# Mutational analysis of an antibody Fv against a lambda O-like domain

The target was a bacterial protein containing a bacteriophage lambda replication protein O N-terminal domain: MDKLRILKEFERLAFGDTLETDEIRLYLLLLAYCREAKGGEITYRTVKDALGEGFSPARFKQACLRLSSNNLIKVVSPPLNRITVGDFSLVYRIFPYAKKQR

The starting binder was an antibody Fv: VH: EVQLQESGPGLVQPSQSLSITCTVSGFSLTSFAVHWVRQSPGKGLEWLGVILIGGGTNYNAAFISRLSISKDNSKSQVFFKMNSLQTNDTAIYFCVRFRNKYTDDAYWGQGTLVTVSA VL: DVLMTQTPLSLPVSLGDQASISCRSSQTLQSFDGNNYLEWYLQKPGQSPKLLIYKASNRASGVPDRFSGSGSGTDFTLKISRVEAADLGVYYCFQSFFKPATFGGGTKLEIK

Modelled complex:
Amino acid sequence: MDKLRILKEFERLAFGDTLETDEIRLYLLLLAYCREAKGGEITYRTVKDALGEGFSPARFKQACLRLSSNNLIKVVSPPLNRITVGDFSLVYRIFPYAKKQR
Amino acid sequence: EVQLQESGPGLVQPSQSLSITCTVSGFSLTSFAVHWVRQSPGKGLEWLGVILIGGGTNYNAAFISRLSISKDNSKSQVFFKMNSLQTNDTAIYFCVRFRNKYTDDAYWGQGTLVTVSA
Amino acid sequence: DVLMTQTPLSLPVSLGDQASISCRSSQTLQSFDGNNYLEWYLQKPGQSPKLLIYKASNRASGVPDRFSGSGSGTDFTLKISRVEAADLGVYYCFQSFFKPATFGGGTKLEIK
């Protein structure tokens, strides 16, 4: 996966009318932690340390739902409806922006 | 004055492709996304997809295998193409400028009826 | 997909009556900025839908103050304080906070 290409596509396609700051910041963080197979794993603690103490599990969950609904990520685990406290690791995939999903 | 206007074929035979052109005025396609919505007796209002200001697209999963949206910013035109139409694709098709985080207005085209009949 | 459930499906009224229409979403539409991203549209016979209410409670330009929206999270209400003939048609709630954007099934406001 070419992270620079994915970032350039994201920048060029402008998400300003769909995504808010939370989704943008989370997406960029997830891209930074992504590994060779276009997947990644990140602890919620790492997310909170990077994005600030106000980035609660509920806020993280909403941002993931909105990113997933826009076909920018796929949440592999945990199921988002099971997130209630801040002791978990997200396993995810990044989709290239502007490509048809499936 | 903001306007959107659809131009489509009216009648399409089953298995054929549908092409609709949305011509916009009063705003730039470089500043606003354009969405497509259809309205049918069986399923009411359905969101089909969007083309964003940068040219990226997001499609409703139910249509993604047969739907393509594109645009020509200089002509103020958005193009909708859907393949493999069946009779249950009979609907009024709209292009729409929904509100976004920069504006709280919404504008719909008048709609174009597409009938899919053998 | 976010399911938008409207009640009632049909709402017969007399002119001058108060009307109330409910919309429930299967996911919260409240952002952490505090806004509720729920819209109401009116589609009069033979016309395209027109925006009445955005962010749950704000009237769109030109919409009379007899229309009011309320609610938060997953439960929303549109009220019309004194129904006029121009208000007849089908009302839809709508969200685009999540993709795909989704509409409610509609509520037909009609004369008794």
């Amino acid at each position: 996966m070419d992270k620079l290409r994915i970032l350039k596509e994201f920048e060029r396609l402008a998400f300003g009318d769909t995504l808010e700051t939370d989704e943008i910041r989370l997406y960029l963080l997830l891209l930074a932690y992504c590994r060779e197979a276009k997947g990644g794993e990140i602890t919620y603690r790492t997310v909170k340390d990077a994005l600030g103490e106000g980035f609660s599990p509920a806020r993280f969950k909403q941002a993931c739902l909105r990113l997933s609904s826009n076909n920018l990520i796929k949440v592999v685990s945990p199921p988002l409806n099971r997130i209630t406290v801040g002791d978990f690791s997200l396993v995810y995939r990044i989709f290239p922006y502007a490509k048809k999903q499936r | 004055e903001v306007q959107l206007q659809e131009s489509g074929p009216g009648l399409v035979q089953p298995s054929q492709s549908l092409s609709i052109t949305c011509t916009v005025s009063g705003f730039s396609l470089t500043s606003f996304a354009v969405h497509w919505v259809r309205q049918s007796p069986g399923k009411g209002l359905e969101w089909l997809g969007v083309i964003l200001i940068g040219g990226g697209t997001n499609y409703n999963a139910a249509f993604i295998s047969r739907l393509s949206i594109s645009k020509d910013n200089s002509k103020s035109q958005v193009f909708f193409k859907m393949n493999s139409l069946q009779t249950n694709d009979t609907a009024i098709y709209f292009c729409v400028r929904f509100r976004n985080k920069y504006t709280d207005d919404a504008y719909w085209g008048q709609g174009t009826l597409v009938t899919v009949s053998a | 997909d976010v399911l938008m459930t409207q009640t009632p499906l049909s709402l017969p009224v007399s002119l001058g009556d108060q009307a109330s229409i409910s919309c429930r979403s299967s996911q919260t539409l409240q952002s952490f900025d505090g806004n509720n991203y729920l819209e109401w549209y009116l589609q009069k016979p033979g016309q395209s839908p027109k925006l009445l209410i955005y962010k749950a409670s704000n009237r769109a330009s030109g919409v009379p103050d007899r229309f009011s929206g309320s609610g938060s999270g997953t439960d929303f209400t549109l009220k019309i304080s004194r129904v006029e003939a121009a208000d007849l048609g089908v009302y839809y709630c709508f969200q685009s906070f999540f993709k795909p954007a989704t509409f409610g099934g509609g509520t037909k406001l009609e004369i008794k």

The site comprised target residues R12 to E20, a mostly helical region from A58 to N71, and the C-terminal loop. Numbering runs sequentially along each chain, and binder residues are marked VH or VL. All structures and binding outcomes were computational estimates, and none was measured. Each variant was compared with the parent, the best design up to that point.

1. VH G56F and VL S31Q replaced residues that grazed target Y97 and Q62, respectively. The predicted effect was strongly detrimental, and the pair was discarded. No reliable pose emerged, so crowding by the larger side chains was only a possible explanation.

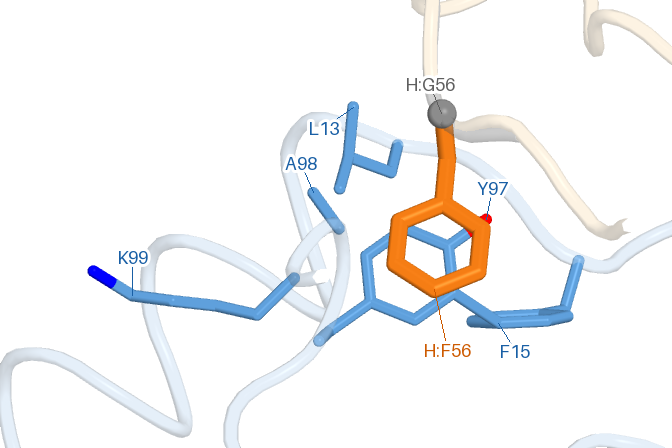
VH G56F laid onto the parent's pose near target L13, F15 and Y97, with the old side chain gray, the new one orange and target residues blue. In every panel, a dashed line is a polar contact in that particular model; the discussion ignores those that don't recur across predictions.

2. VH K101D reversed the charge of a CDR-H3 lysine that hydrogen-bonded to the backbone of target L19. Carrying it, the Fv was expected to attach less firmly, and lysine was retained. The pose was uncertain, but aspartate cannot donate that bond and may have been repelled by target D17 and E20.

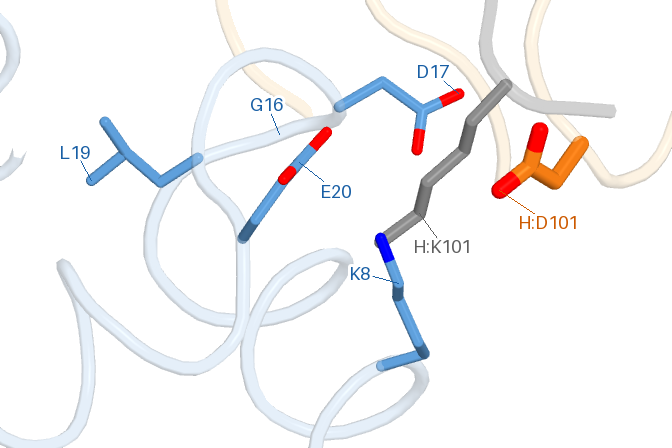
VH K101D with target G16, D17, L19 and E20.

3. VL F97L altered a CDR-L3 residue that lay against target Q62 and R66 and bonded to R66 through its backbone. Predicted binding was severely impaired, and phenylalanine stayed. The complex could not be modelled confidently; leucine probably lacked the flat surface that suits glutamine and arginine side chains.

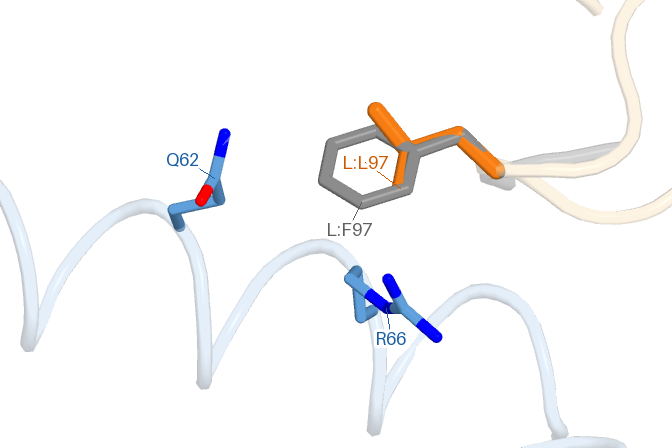
VL F97L with target Q62 and R66.

4. VL F98Y added a hydroxyl to the ring resting on target L65 and R66. The change was judged inconsequential for predicted binding and was not adopted. Tyrosine kept only the R66 contact, suggesting that an aromatic ring there could do without L65.

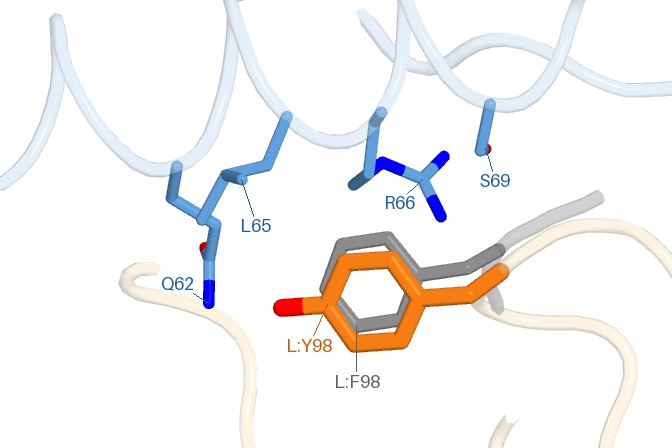
VL F98Y with target L65, R66 and S69.

5. VH N100G removed a side chain touching target D17, while VL F32L replaced a ring spanning target A58, R59 and Q62. The variant was predicted to attach less firmly and was dropped. It gave no dependable pose, and either loss of side-chain surface could have been responsible.

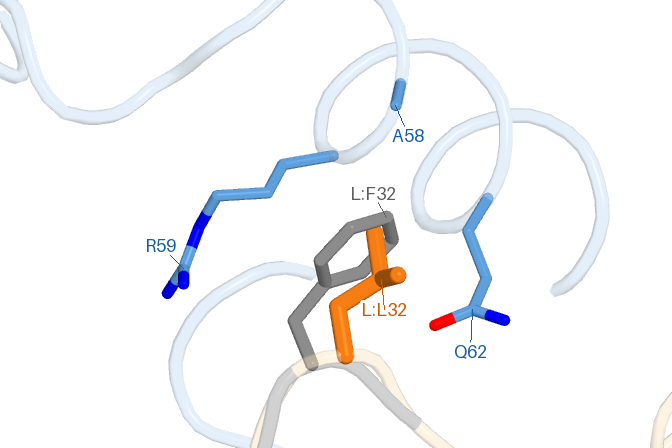
VL F32L with target A58, R59 and Q62.

6. VL K99Y replaced a lysine that leaned on target S69 and hydrogen-bonded to it through the backbone. Predicted binding improved, and this variant became the parent. Tyrosine preserved both interactions and also reached target N70, its ring probably covering these small polar residues better than a flexible lysine.

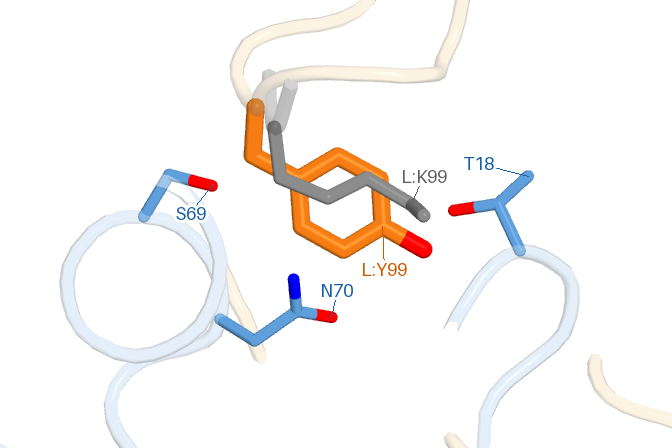
VL K99Y with target T18, S69 and N70.

7. In CDR-H2, VH I53P changed a residue touching target L13, and VH N58S shortened one bonded to the backbone of target S69. The computed verdict was detrimental, so the parent stood. Neither new residue held a consistent contact. Proline may have distorted the loop, and serine may have fallen short of its partner.

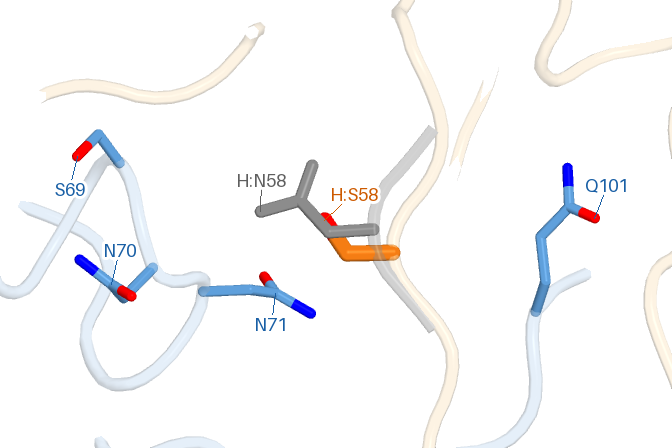
VH N58S with target S69, N70 and N71.

8. VH I53K replaced the same isoleucine beside target L13, and VL S31N replaced the serine grazing target Q62. With both, the Fv was expected to attach much more firmly, and it became the parent. The pose shifted: VH K53 lay against target A14 and formed a salt bridge with D17, while VL N31 met target E20. VH L52 gained target F15 and T18, and VH K101 bonded to the target G16 backbone, although VH Y59 left target Q101. Charge pairing plausibly helped, but this variant could not separate the two mutations.

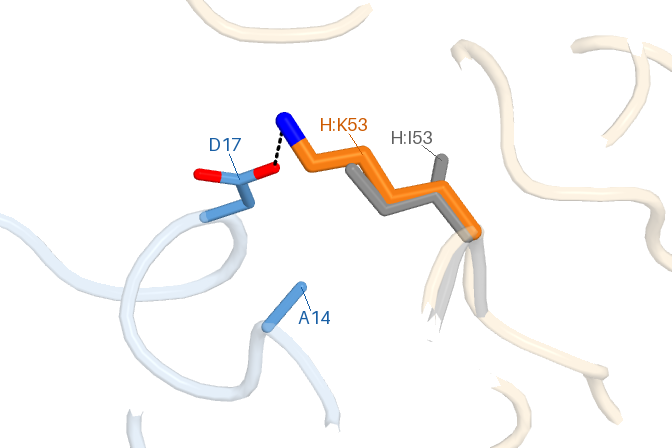
VH I53K with target A14 and D17, the old binder laid onto the new pose.

9. VL N31H enlarged the residue now resting on target E20. Predicted binding was essentially unchanged, and asparagine was kept. Histidine touched target E20, D22 and R66 and hydrogen-bonded to E23, while the VL F32 backbone bonded to target Q62. These added contacts did not explain the neutral result.

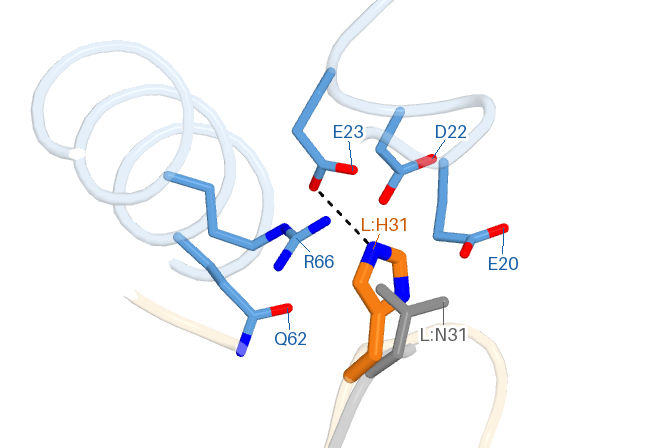
VL N31H with target E20, D22, E23 and R66.

10. VH L52Y enlarged the leucine against target F15 and T18, and VL F97W enlarged the ring against target Q62 and R66. The pair was computed to be detrimental and was set aside. Tyrosine turned to target N70 and Y97, while tryptophan kept R66 but exchanged Q62 for E20. VH K101 lost target G16 and D17, suggesting that the added bulk disturbed neighbouring interactions.

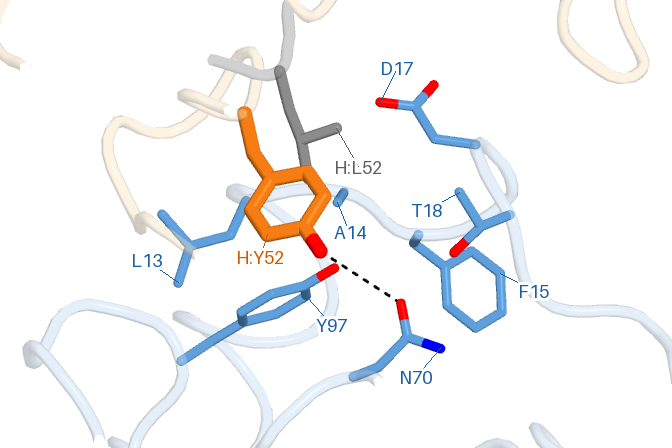
VH L52Y with target F15, T18, N70 and Y97.

11. VL F32W and VL F98Q replaced the rings covering target A58, R59 and Q62, and target L65 and R66, respectively. The variant was predicted to attach far less firmly and was rejected. Tryptophan retained only R59, glutamine merely brushed L65 and S69, and VH L52 lost target T18. Thinner packing along the helix was the likely cause, though neither mutation was isolated.

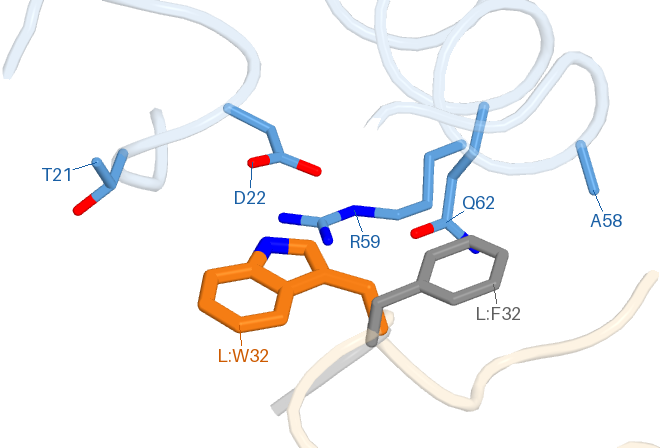
VL F32W with target A58, R59 and Q62.

12. VL Y99R replaced the tyrosine, which by then touched target T18, S69 and N70. Predicted binding was impaired, and tyrosine remained. Arginine kept T18 and S69, including the backbone bond, but lost N70, and VH N58 lost a hydrogen bond to target N71. Like lysine, it apparently fitted this uncharged patch less well than a ring.

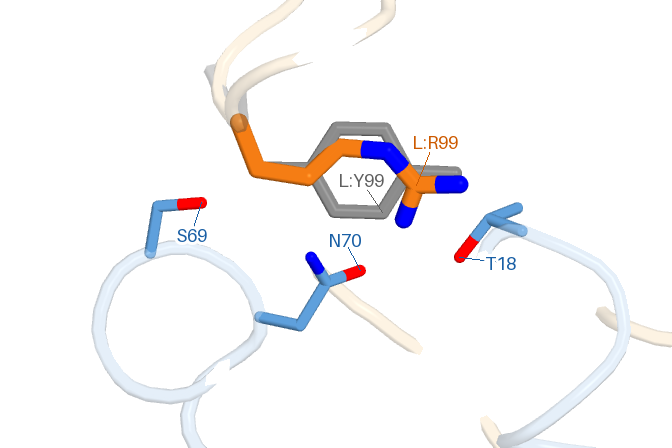
VL Y99R with target T18, S69 and N70.

13. VH L52V shortened the leucine on target F15 and T18, and VH Y59R replaced a tyrosine against target K100. The predicted verdict was strongly detrimental, leaving the parent in place. Valine only skimmed target L13, and arginine target Q101. The pose shifted, and new bonds from VH N58 and VH N100 apparently failed to offset several losses, including the VH K53 salt bridge. Insufficient reach or repulsion from the target's basic tail could have contributed.

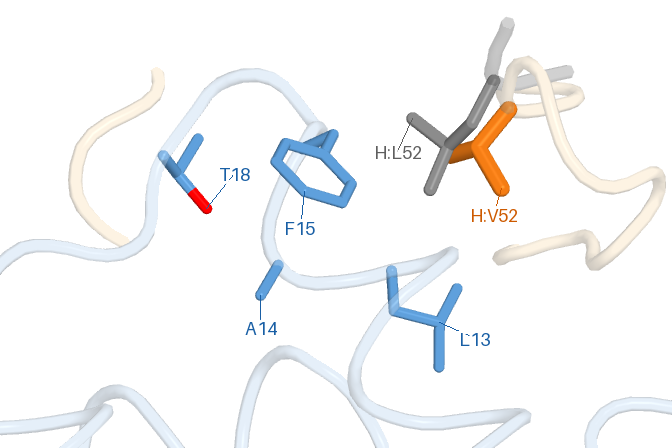
VH L52V with target L13, F15 and T18.

14. VL Q27I replaced a glutamine at the fringe of target L65, and VL F98I replaced the ring on target L65 and R66. So mutated, the Fv was expected to attach less firmly, and it was not kept. VL I27 made no lasting contact, whereas VL I98 retained both partners. VL Y99 lost target T18, and VH N58 gained a bond to the target S69 backbone. These small changes left the cause unclear.

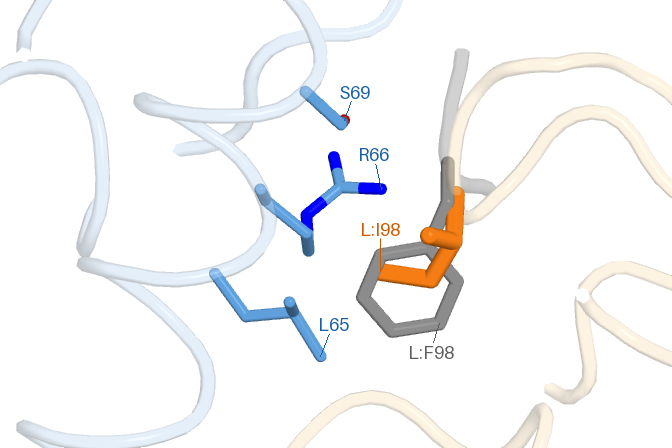
VL F98I with target L65, R66 and S69.

15. VH T57L replaced a threonine that scarcely reached target F15, and VL Y37H replaced a tyrosine hydrogen-bonded to target E20. Predicted binding improved, making this the parent. Leucine settled against target K99, presumably along its aliphatic stem. Histidine preserved the E20 bond, VL N31 added another, and VL D33 no longer sat close to that like-charged glutamate. Either the packing or the better environment for E20 may have supplied the gain.

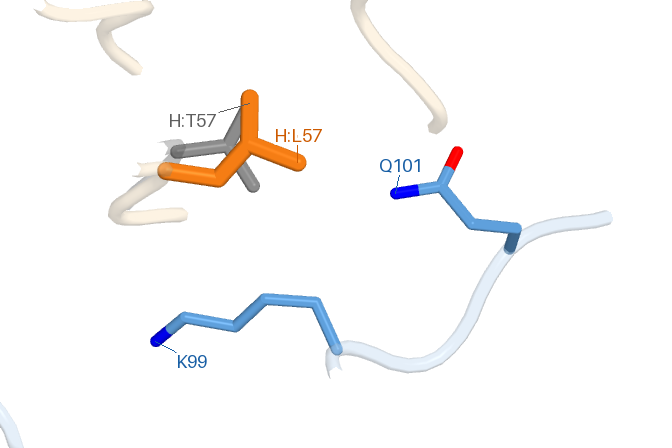
VH T57L with target K99 and Q101.

16. VH K53N neutralised the lysine that touched target A14 and formed the salt bridge with D17. The computed effect was strongly detrimental, and lysine was retained. Asparagine only grazed target R12, L13 and G16. As the pose shifted, VH L52 left target F15, VH G56 lost its backbone bond to target L13, and VL D33 again approached target E20. This single mutation supported the view that the salt bridge anchored CDR-H2.

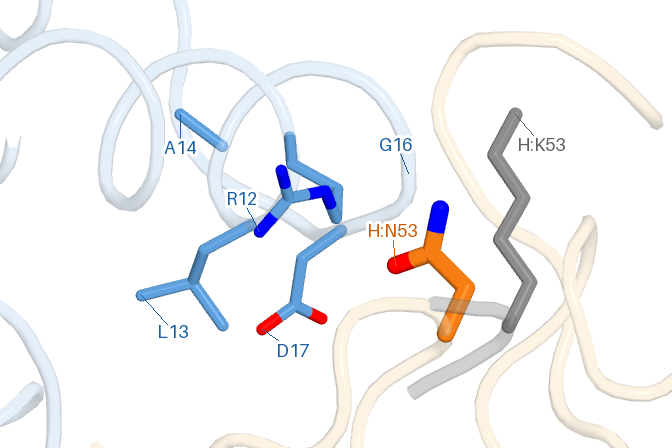
VH K53N with target R12, L13, A14, G16 and D17.

17. VH L52I altered the branching of the leucine on target F15, and VL Y99K restored lysine in place of the ring on target T18, S69 and N70. The variant was predicted to attach far less firmly and was discarded. Isoleucine touched target F15 and Y97. Lysine kept S69 and hydrogen-bonded to N70, but no longer packed against T18 or N70. VH K53 lost its packing with target D17, and VH G56 its bond to target L13. Losing the ring probably contributed, though isoleucine's share was unresolved.

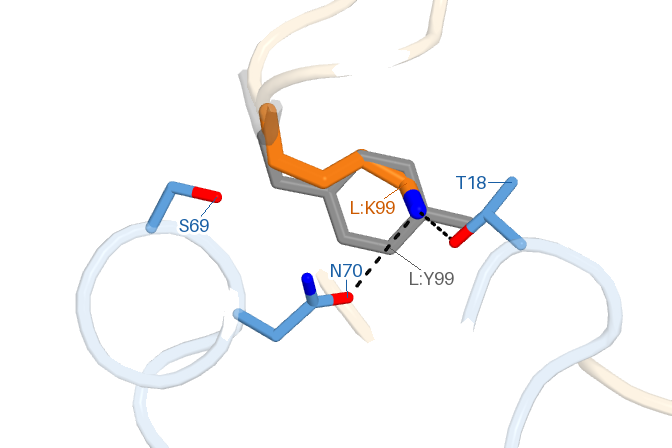
VL Y99K with target T18, S69 and N70.

Variant 15 was the best design overall, with a confidently modelled interface and predicted binding far better than at the start. It carried VH I53K and T57L with VL S31N, Y37H and K99Y.

Its sequence was: VH: EVQLQESGPGLVQPSQSLSITCTVSGFSLTSFAVHWVRQSPGKGLEWLGVILKGGGLNYNAAFISRLSISKDNSKSQVFFKMNSLQTNDTAIYFCVRFRNKYTDDAYWGQGTLVTVSA VL: DVLMTQTPLSLPVSLGDQASISCRSSQTLQNFDGNNHLEWYLQKPGQSPKLLIYKASNRASGVPDRFSGSGSGTDFTLKISRVEAADLGVYYCFQSFFYPATFGGGTKLEIK

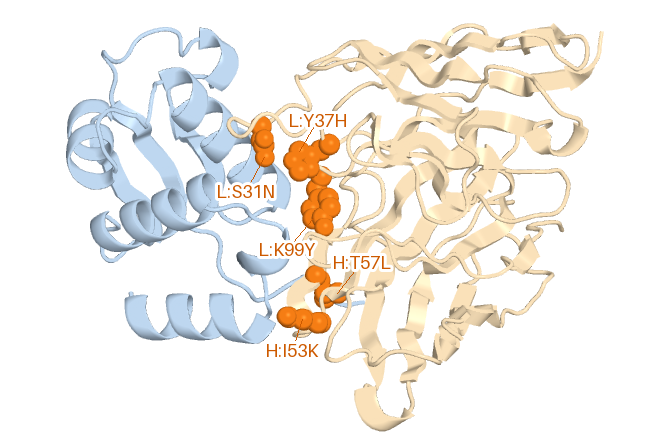
The final complex, with the target pale blue, the binder pale orange and side chains differing from the start as orange spheres.

Against this target, the predictions favored lysines near the acidic stretch: VH K53 paired with target D17, and VH K101 bonded to the target G16 and L19 backbone. They also favored neutral hydrogen-bonding side chains at VL 31 and VL 37 for target E20. Along target A58 to N70, aromatic rings were preferred: phenylalanine at VL 97, phenylalanine or tyrosine at VL 98, and tyrosine at VL 99. Phenylalanine at VL 32, leucines at VH 52 and VH 57, glycine at VH 56 and asparagine at VH 58 completed the favored set, although these were tested only in paired mutations.

The clearest changes to avoid were removing the positive charge at VH 53, reversing it at VH 101, replacing the VL 97 ring with leucine, and placing a basic residue at VL 99. Variants with tryptophan at VL 32 or VL 97 were also predicted to bind less well, and extra contacts alone did not guarantee a predicted gain.